# Side-chain replacements in a minibinder against UPF0102 protein KHX55_00645

The target is UPF0102 protein KHX55_00645 from Pseudomonadota.

Target sequence: MNNYHAGHFAEKIARWFLFFKGYRLIAQNYITGRGTNAGEVDLIVCRGKTLVFVEVKKRSSPERAAYAVLPAQQRRIRRAAEVFLAKHPQFKDYNIRFDAFLVCFPCRFLHLISVF

Starting binder: DYIDRYKEIMKEMIDVKEPEFKGIKEVVKDALKRLEKIDSEEKLKEFAKNFKEFMDLLGKGQIEKAIKEFIKKLNKLAPKQ

Structure prediction before any mutation:
Amino acid sequence: MNNYHAGHFAEKIARWFLFFKGYRLIAQNYITGRGTNAGEVDLIVCRGKTLVFVEVKKRSSPERAAYAVLPAQQRRIRRAAEVFLAKHPQFKDYNIRFDAFLVCFPCRFLHLISVF
Amino acid sequence: DYIDRYKEIMKEMIDVKEPEFKGIKEVVKDALKRLEKIDSEEKLKEFAKNFKEFMDLLGKGQIEKAIKEFIKKLNKLAPKQ
């Protein structure tokens, strides 16, 4: 299985479990801008009045390092959120949250809430 | 509408190619067949609750427990014909 296939599977798992937690999918694979100002985030979901930007991480083990979203990736996700909110004013009064969703093959996963 | 979303997810689970998912796929395939025969809103709500619990146990890595407990509840709710 190549890395591209594994990434799509992990995002699919995250979408399933977020749905069962009551989240509605707003967007997936949201990419904006280019170069060093590019923004990207794997999933944008909402529940109630909270809009959540979720990074999906695939790891071979649940080690502590696997829970971290690196500063460079945090900046890209925050940029994606900035652009998304500017283009979708219906969310202007929502609480904004940044989560991570860790997937260890096949079905060990952790939803890490408000990690940055 | 929630039931249609459940069916969509169940179909995606059945299409998973990873061999480690085989036992899960077989249970979900059976559950989908029985779900199609449920016509009571009360039973549909119970199915949804049971499937949510199944998914929770799967996410904790408790695959064998998830399968065993879900089959038990499925047999009570919608026995095989």

All structures and binding outcomes described here are computed predictions, not measurements.

## I9V, F21Y and G59I

The binder's I9, in helix 1, touches target W16, F19 and F20. Its loop residue F21 meets target W16 and C107, and G59 in helix 3 forms a backbone hydrogen bond with target F109.

Together, the replacements are predicted to destabilize the complex. V9 keeps the same partners and Y21 finds new ones, while I59 reaches target F17 and F101 but loses the backbone bond. A β-branched side chain may fit poorly at 59.

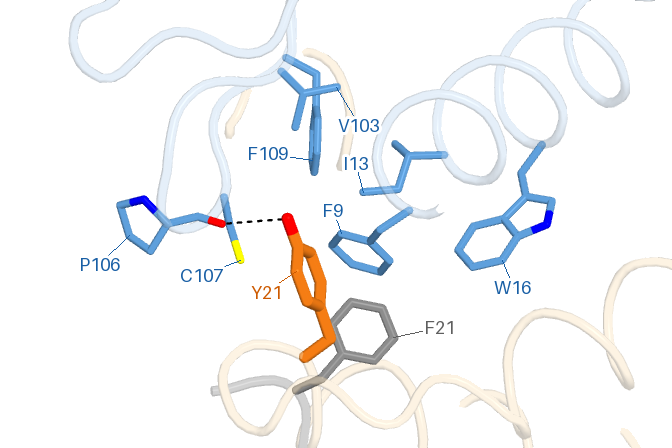
F21Y near target F9, I13 and P106, with the old side chain gray, the new one orange and target residues blue. Dashes in these pictures mark polar contacts in a single prediction; the text follows the consensus of the predictions, so the two can differ.

## E18Y, F21A and K52R

In the starting binder, loop residue E18 touches target M1, F9 and F105, F21 lies against target W16 and C107, and K52 in helix 3 meets target F20.

Predicted binding is reduced. R52 retains its partner, but Y18 keeps only target F105 and A21 makes no lasting contact. Removing the ring at 21 probably uncovers hydrophobic surface.

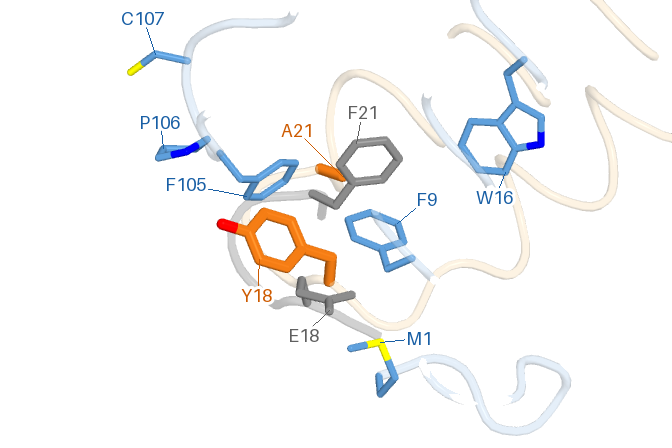
E18Y and F21A near target F9, W16 and F105.

## I9F, E12M and K52W

Binder I9 and K52 both touch target F20, while E12 in helix 1 hydrogen-bonds to target W16.

Predicted binding is greatly reduced, and no reliable pose emerges. Larger rings may crowd the interface, and methionine is a poor substitute for a hydrogen-bonding carboxylate.

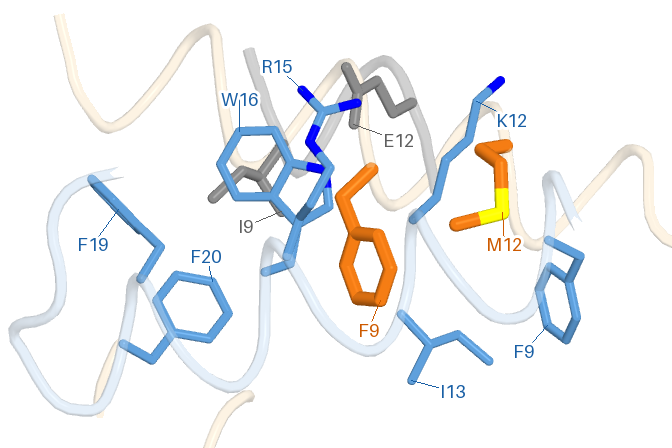
I9F and E12M near target R15, W16, F19 and F20.

## M13A, E20M and L58D

Binder M13 in helix 1 rests on target W16, and loop residue E20 on target F105 and P106. L58 in helix 3 grazes target C107 and F109.

This variant is predicted to destabilize the complex severely and cannot be placed with confidence. Lost packing at 13 and a charge beside nonpolar surface at 58 are both plausible causes.

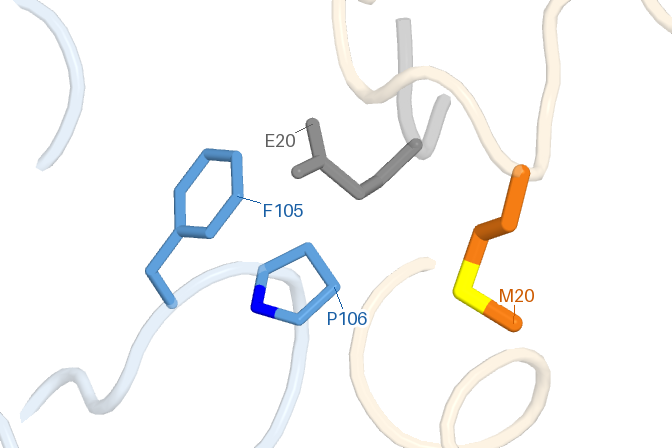
E20M, overlaid on the earlier pose, beside target F105 and P106.

## R5Q, Y6V and K60A

In binder helix 1, R5 touches target F19, and Y6 touches target F19 and F20. K60 in helix 3 only brushes target C107 and R108.

Predicted binding is improved, and all three replacements are carried forward. Q5 and V6 keep the same partners, while A60 has no steady contact. The contacts leave the gain unexplained, though removing a positive charge near target R108 may help.

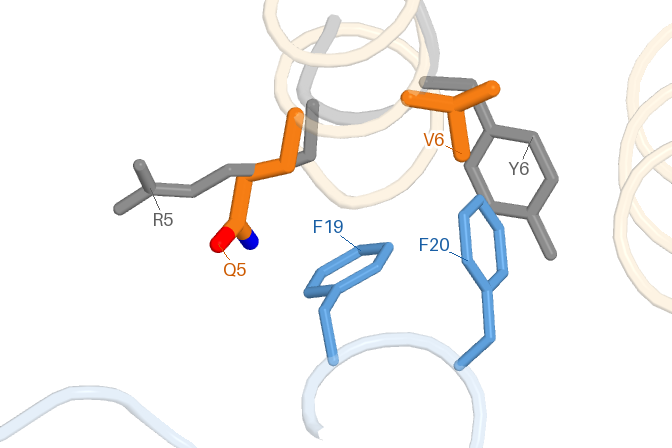
Y6V and R5Q beside target F19 and F20.

## I9Y, L58E and I63W

In the best design so far, I9 sits against target W16, F19 and F20, and L58 skims target F17, C107 and F109. I63 in helix 4 touches target C107.

Predicted binding is sharply reduced, with no dependable pose. An aromatic at 9 and an acid at 58 each recur from earlier losses, suggesting crowding or costly burial of charge.

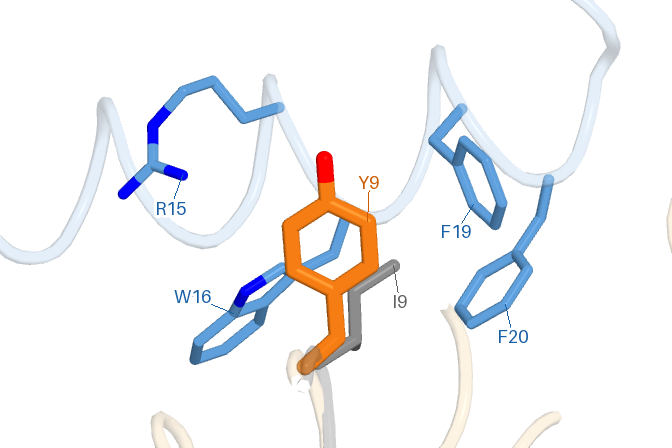
I9Y near target W16, F19 and F20.

## E12M, E18D and F21Y

Binder E12 now forms a salt bridge with target R15 as well as its hydrogen bond to target W16. In the loop, E18 touches target F9, and F21 touches target F9, W16 and C107.

The combination is predicted to destabilize the complex strongly, leaving the binder's position uncertain. Loss of the carboxylate at 12 is a likely contributor.

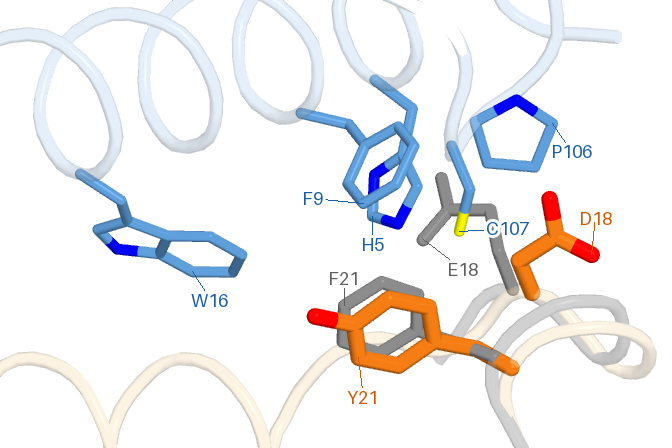
F21Y and E18D, overlaid on the earlier pose, near target F9, W16 and C107.

## E8K, E20H and N50L

Binder E8 in helix 1 and N50 in helix 3 make no persistent contact, while E20 touches target P106.

Predicted binding is essentially unchanged, and the variant is set aside. H20 adds target F105 to its partners. K8 and L50 stay off the interface, which probably explains their tolerance.

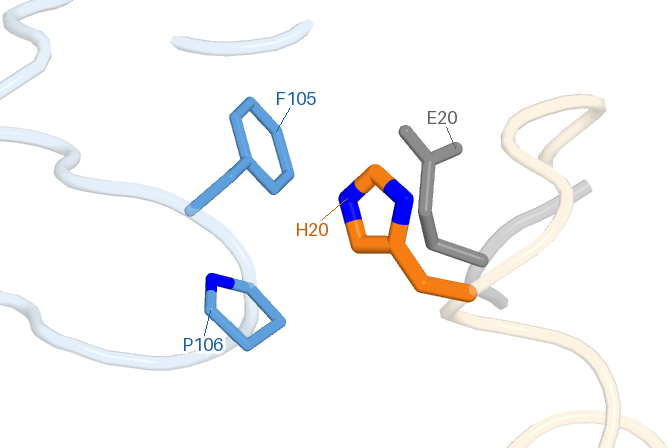
E20H beside target F105 and P106.

## Y2F, E12A and K52Q

Binder Y2 in helix 1 touches target F19, E12 bonds to target R15 and W16, and K52 lies against target F20.

Predicted binding is greatly reduced. The binder shifts: A12 meets target F9, V6 leaves target F19 and F20, and I9 moves toward target K12 and I13. The directional bonds of E12 may be what keeps helix 1 in register.

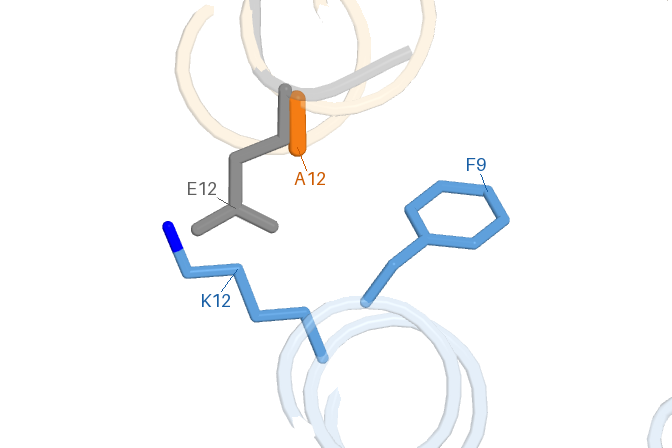
E12A near target F9 and K12, with the old binder overlaid on the new pose.

## Y2L, Q5L and F51L

Binder Y2 and Q5 both touch target F19, and F51 in helix 3 meets target F20.

The three leucines are predicted to destabilize the complex severely, and no pose is trustworthy. Leucine may not reproduce the packing of flat rings against these phenylalanines.

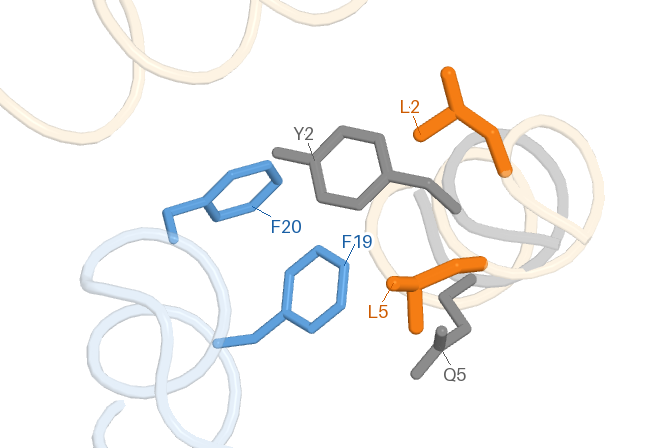
Y2L and Q5L, overlaid on the earlier pose, beside target F19 and F20.

## I9L, K17Q and G59V

Binder I9 contacts target W16, F19 and F20, loop residue K17 grazes target H5, and G59 bonds to the backbone of target F109.

Predicted binding is much reduced. L9 keeps the same partners, Q17 has no steady contact, and V59 exchanges the backbone bond for packing against target F17 and F109. As in the first variant, a reshaped residue 9 accompanies a β-branched residue 59, and either could be responsible.

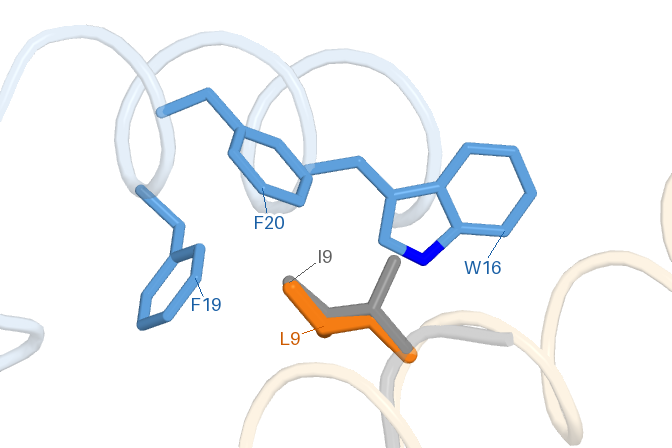
I9L beside target W16, F19 and F20.

## F21W, G59M and I63M

Binder F21 touches target F9, W16 and C107, G59 holds its backbone bond to target F109, and I63 meets target C107.

These replacements are predicted to stabilize the complex, and all are kept. W21 hydrogen-bonds to the backbone of target P106, and M63 stays on target C107. M59 loses the backbone bond but spreads across target F17, F101, F109, L110 and H111. Its flexible, unbranched chain may fit where valine and isoleucine do not, although its contribution is not isolated.

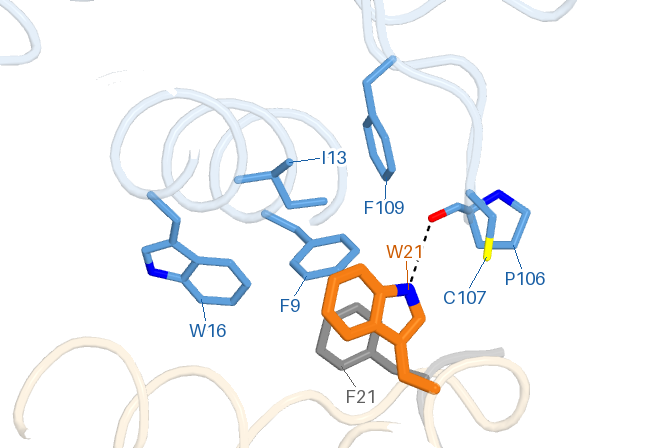
F21W near target F9, W16 and P106.

## E18Y, P19L and M55L

In the best design so far, E18 touches target F9 and F105, loop residue P19 has no steady partner, and M55 in helix 3 lies on target F17 and F20.

Predicted binding is greatly reduced. Y18 keeps only target F9. L55 retains its partners, yet L58 loses target F17 and M59 loses target L110, suggesting that helix 3 sits less snugly.

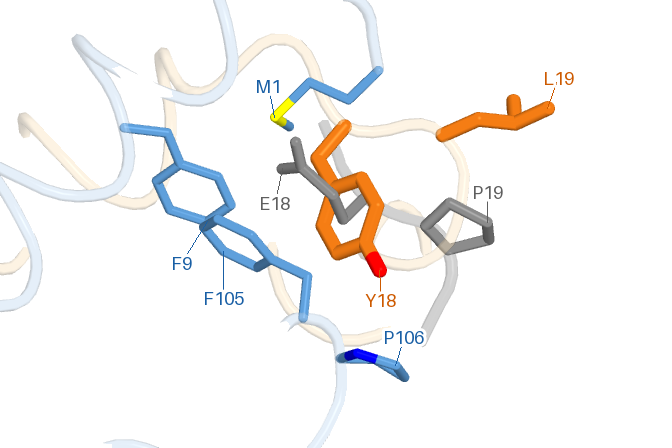
E18Y and P19L near target F9, F105 and P106.

## W21F, M55L and K72E

Binder W21 touches target F9 and W16 and bonds to target P106. M55 meets target F17 and F20, while K72 in helix 4 is off the interface.

The variant is predicted to destabilize the complex strongly. Packing partners are preserved, but F21 lacks the indole NH and loses the hydrogen bond. M55L also appears in a second large loss, so side-chain shape at 55 may matter.

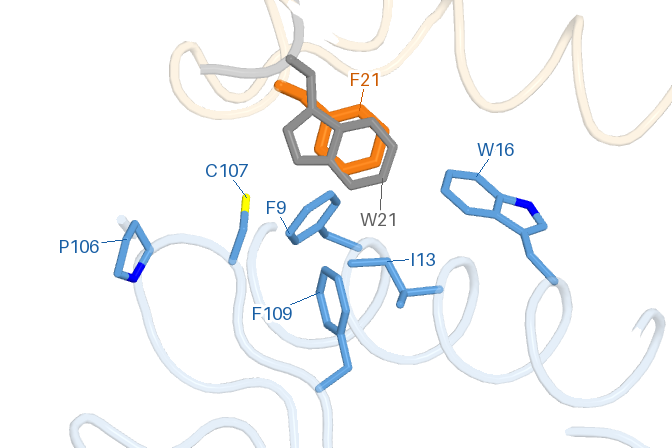
W21F near target F9, W16 and P106.

## K17D, E18Y and M59G

Binder K17 has no lasting contact, E18 touches target F9 and F105, and M59 covers the patch around target F101 and F109.

Predicted binding is about the same, so the replacements are not retained. Y18 adds target P106, G59 regains its bond to target F109, and binder G61 forms a backbone bond with target C107. These gains may offset the lost methionine packing.

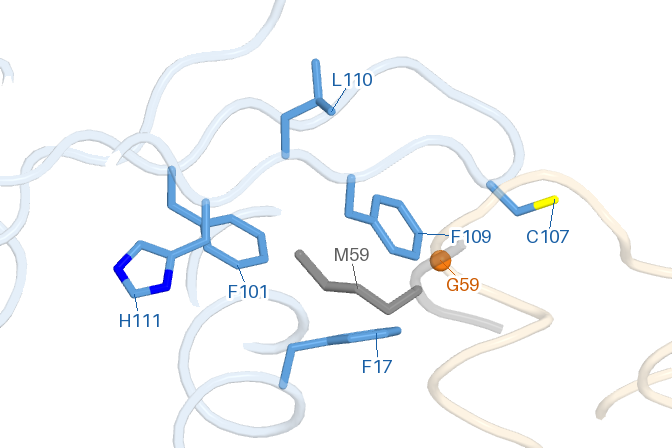
M59G near target F17, F101 and F109.

## E18Y, P19L and M59G

Binder E18 again starts on target F9 and F105, and M59 on the patch around target F101, while P19 has no steady partner.

Predicted binding is roughly unchanged, and the best design so far stands. Both backbone bonds, from G59 and G61, appear again. E18Y and P19L are tolerated here, which points toward M55L in their earlier loss, though residue 59 also differs.

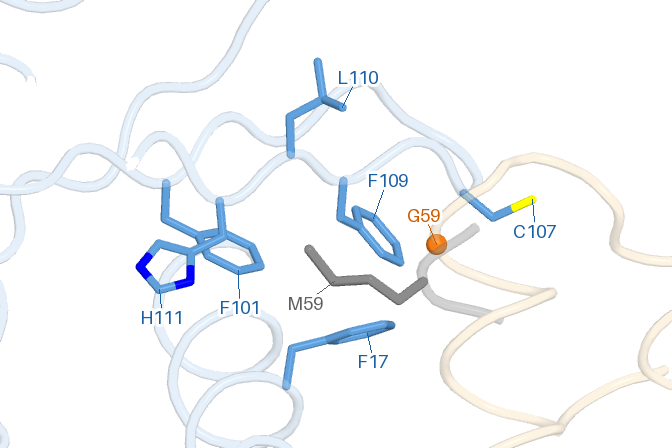
M59G near target C107, F109, L110 and H111.

## E12W, E18V and M63I

Binder E12 bonds to target R15 and W16, E18 touches target F9 and F105, and M63 meets target C107.

Predicted binding is severely reduced, without a credible pose. Tryptophan cannot form the salt bridge, and its bulk may add to the cost.

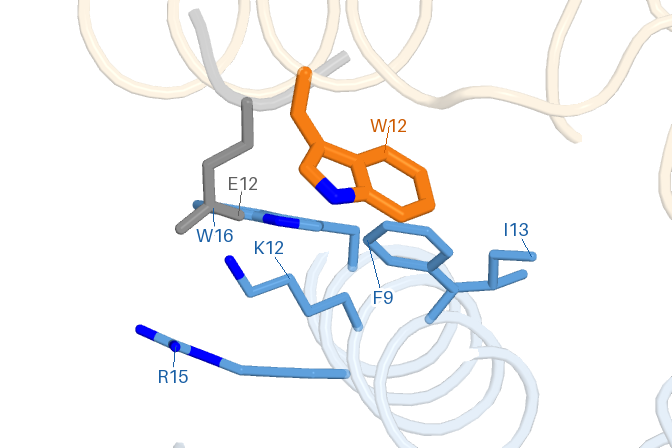
E12W near target K12, R15 and W16.

## Q5E, K17D and E18Y

Binder Q5 touches target F19, K17 has no steady partner, and E18 rests on target F9 and F105.

This variant is predicted to stabilize the complex and is adopted. E5 stays on target F19, and D17 brushes target F9. Y18 settles among target F9, I13, C107 and F109 and bonds to the backbone of target P106. Binder W21 trades target F9 for F17 and F109, and K52 gains a bond to the backbone of target F20.

Fuller aromatic packing by the loop probably helps. Earlier variants with E18Y show neither this arrangement nor a gain, so any benefit appears to depend on the accompanying residues.

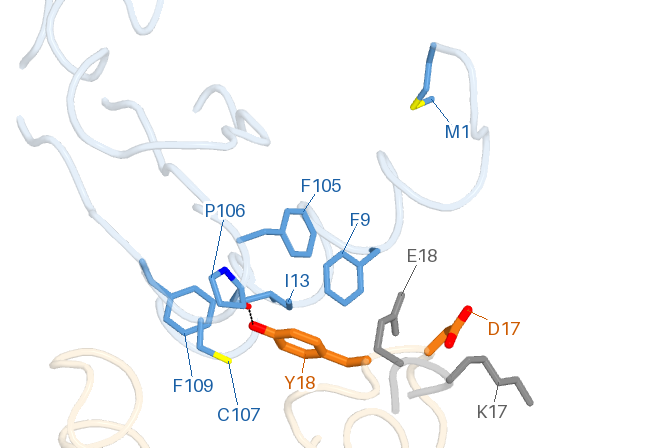
E18Y and K17D near target F9, I13, P106 and F109.

## What the predictions favor

The best design overall carries R5E, Y6V, K17D, E18Y, F21W, G59M, K60A and I63M. Its predicted binding is greatly improved over the start, and its interface is modelled with confidence.

Final binder: DYIDEVKEIMKEMIDVDYPEWKGIKEVVKDALKRLEKIDSEEKLKEFAKNFKEFMDLLMAGQMEKAIKEFIKKLNKLAPKQ

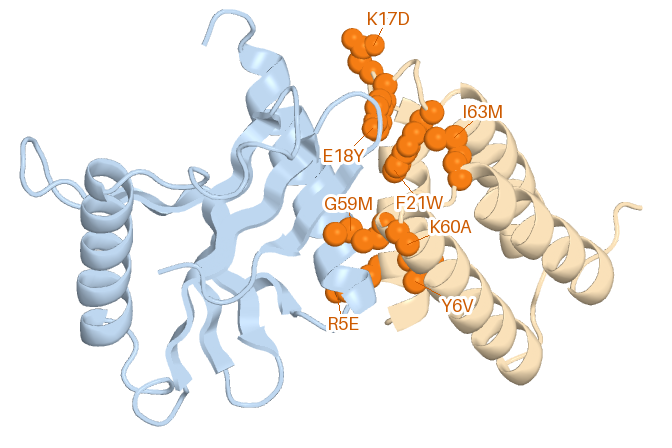
The final complex, with the target pale blue, the binder pale orange and side chains that differ from the start as orange spheres.

The predictions favor close hydrophobic cover of target W16, F17, F19 and F20. On the binder, that means isoleucine at 9, methionine at 13 and 55, leucine at 58, and aromatic rings at 2 and 51. Glutamate at 12 appears to supply the polar anchor to target R15 and W16.

In the binder's loop, tyrosine at 18 and tryptophan at 21 together cover the surface around target F9, I13, W16 and F109. Binder position 59 accepts either methionine for packing or glycine for backbone hydrogen bonding.

The predictions disfavor variants that replace binder I9 or E12, or that put alanine at 21, leucine at 55, an acid at 58 or a β-branched residue at 59. Because the replacements come in groups, each of these preferences remains an inference.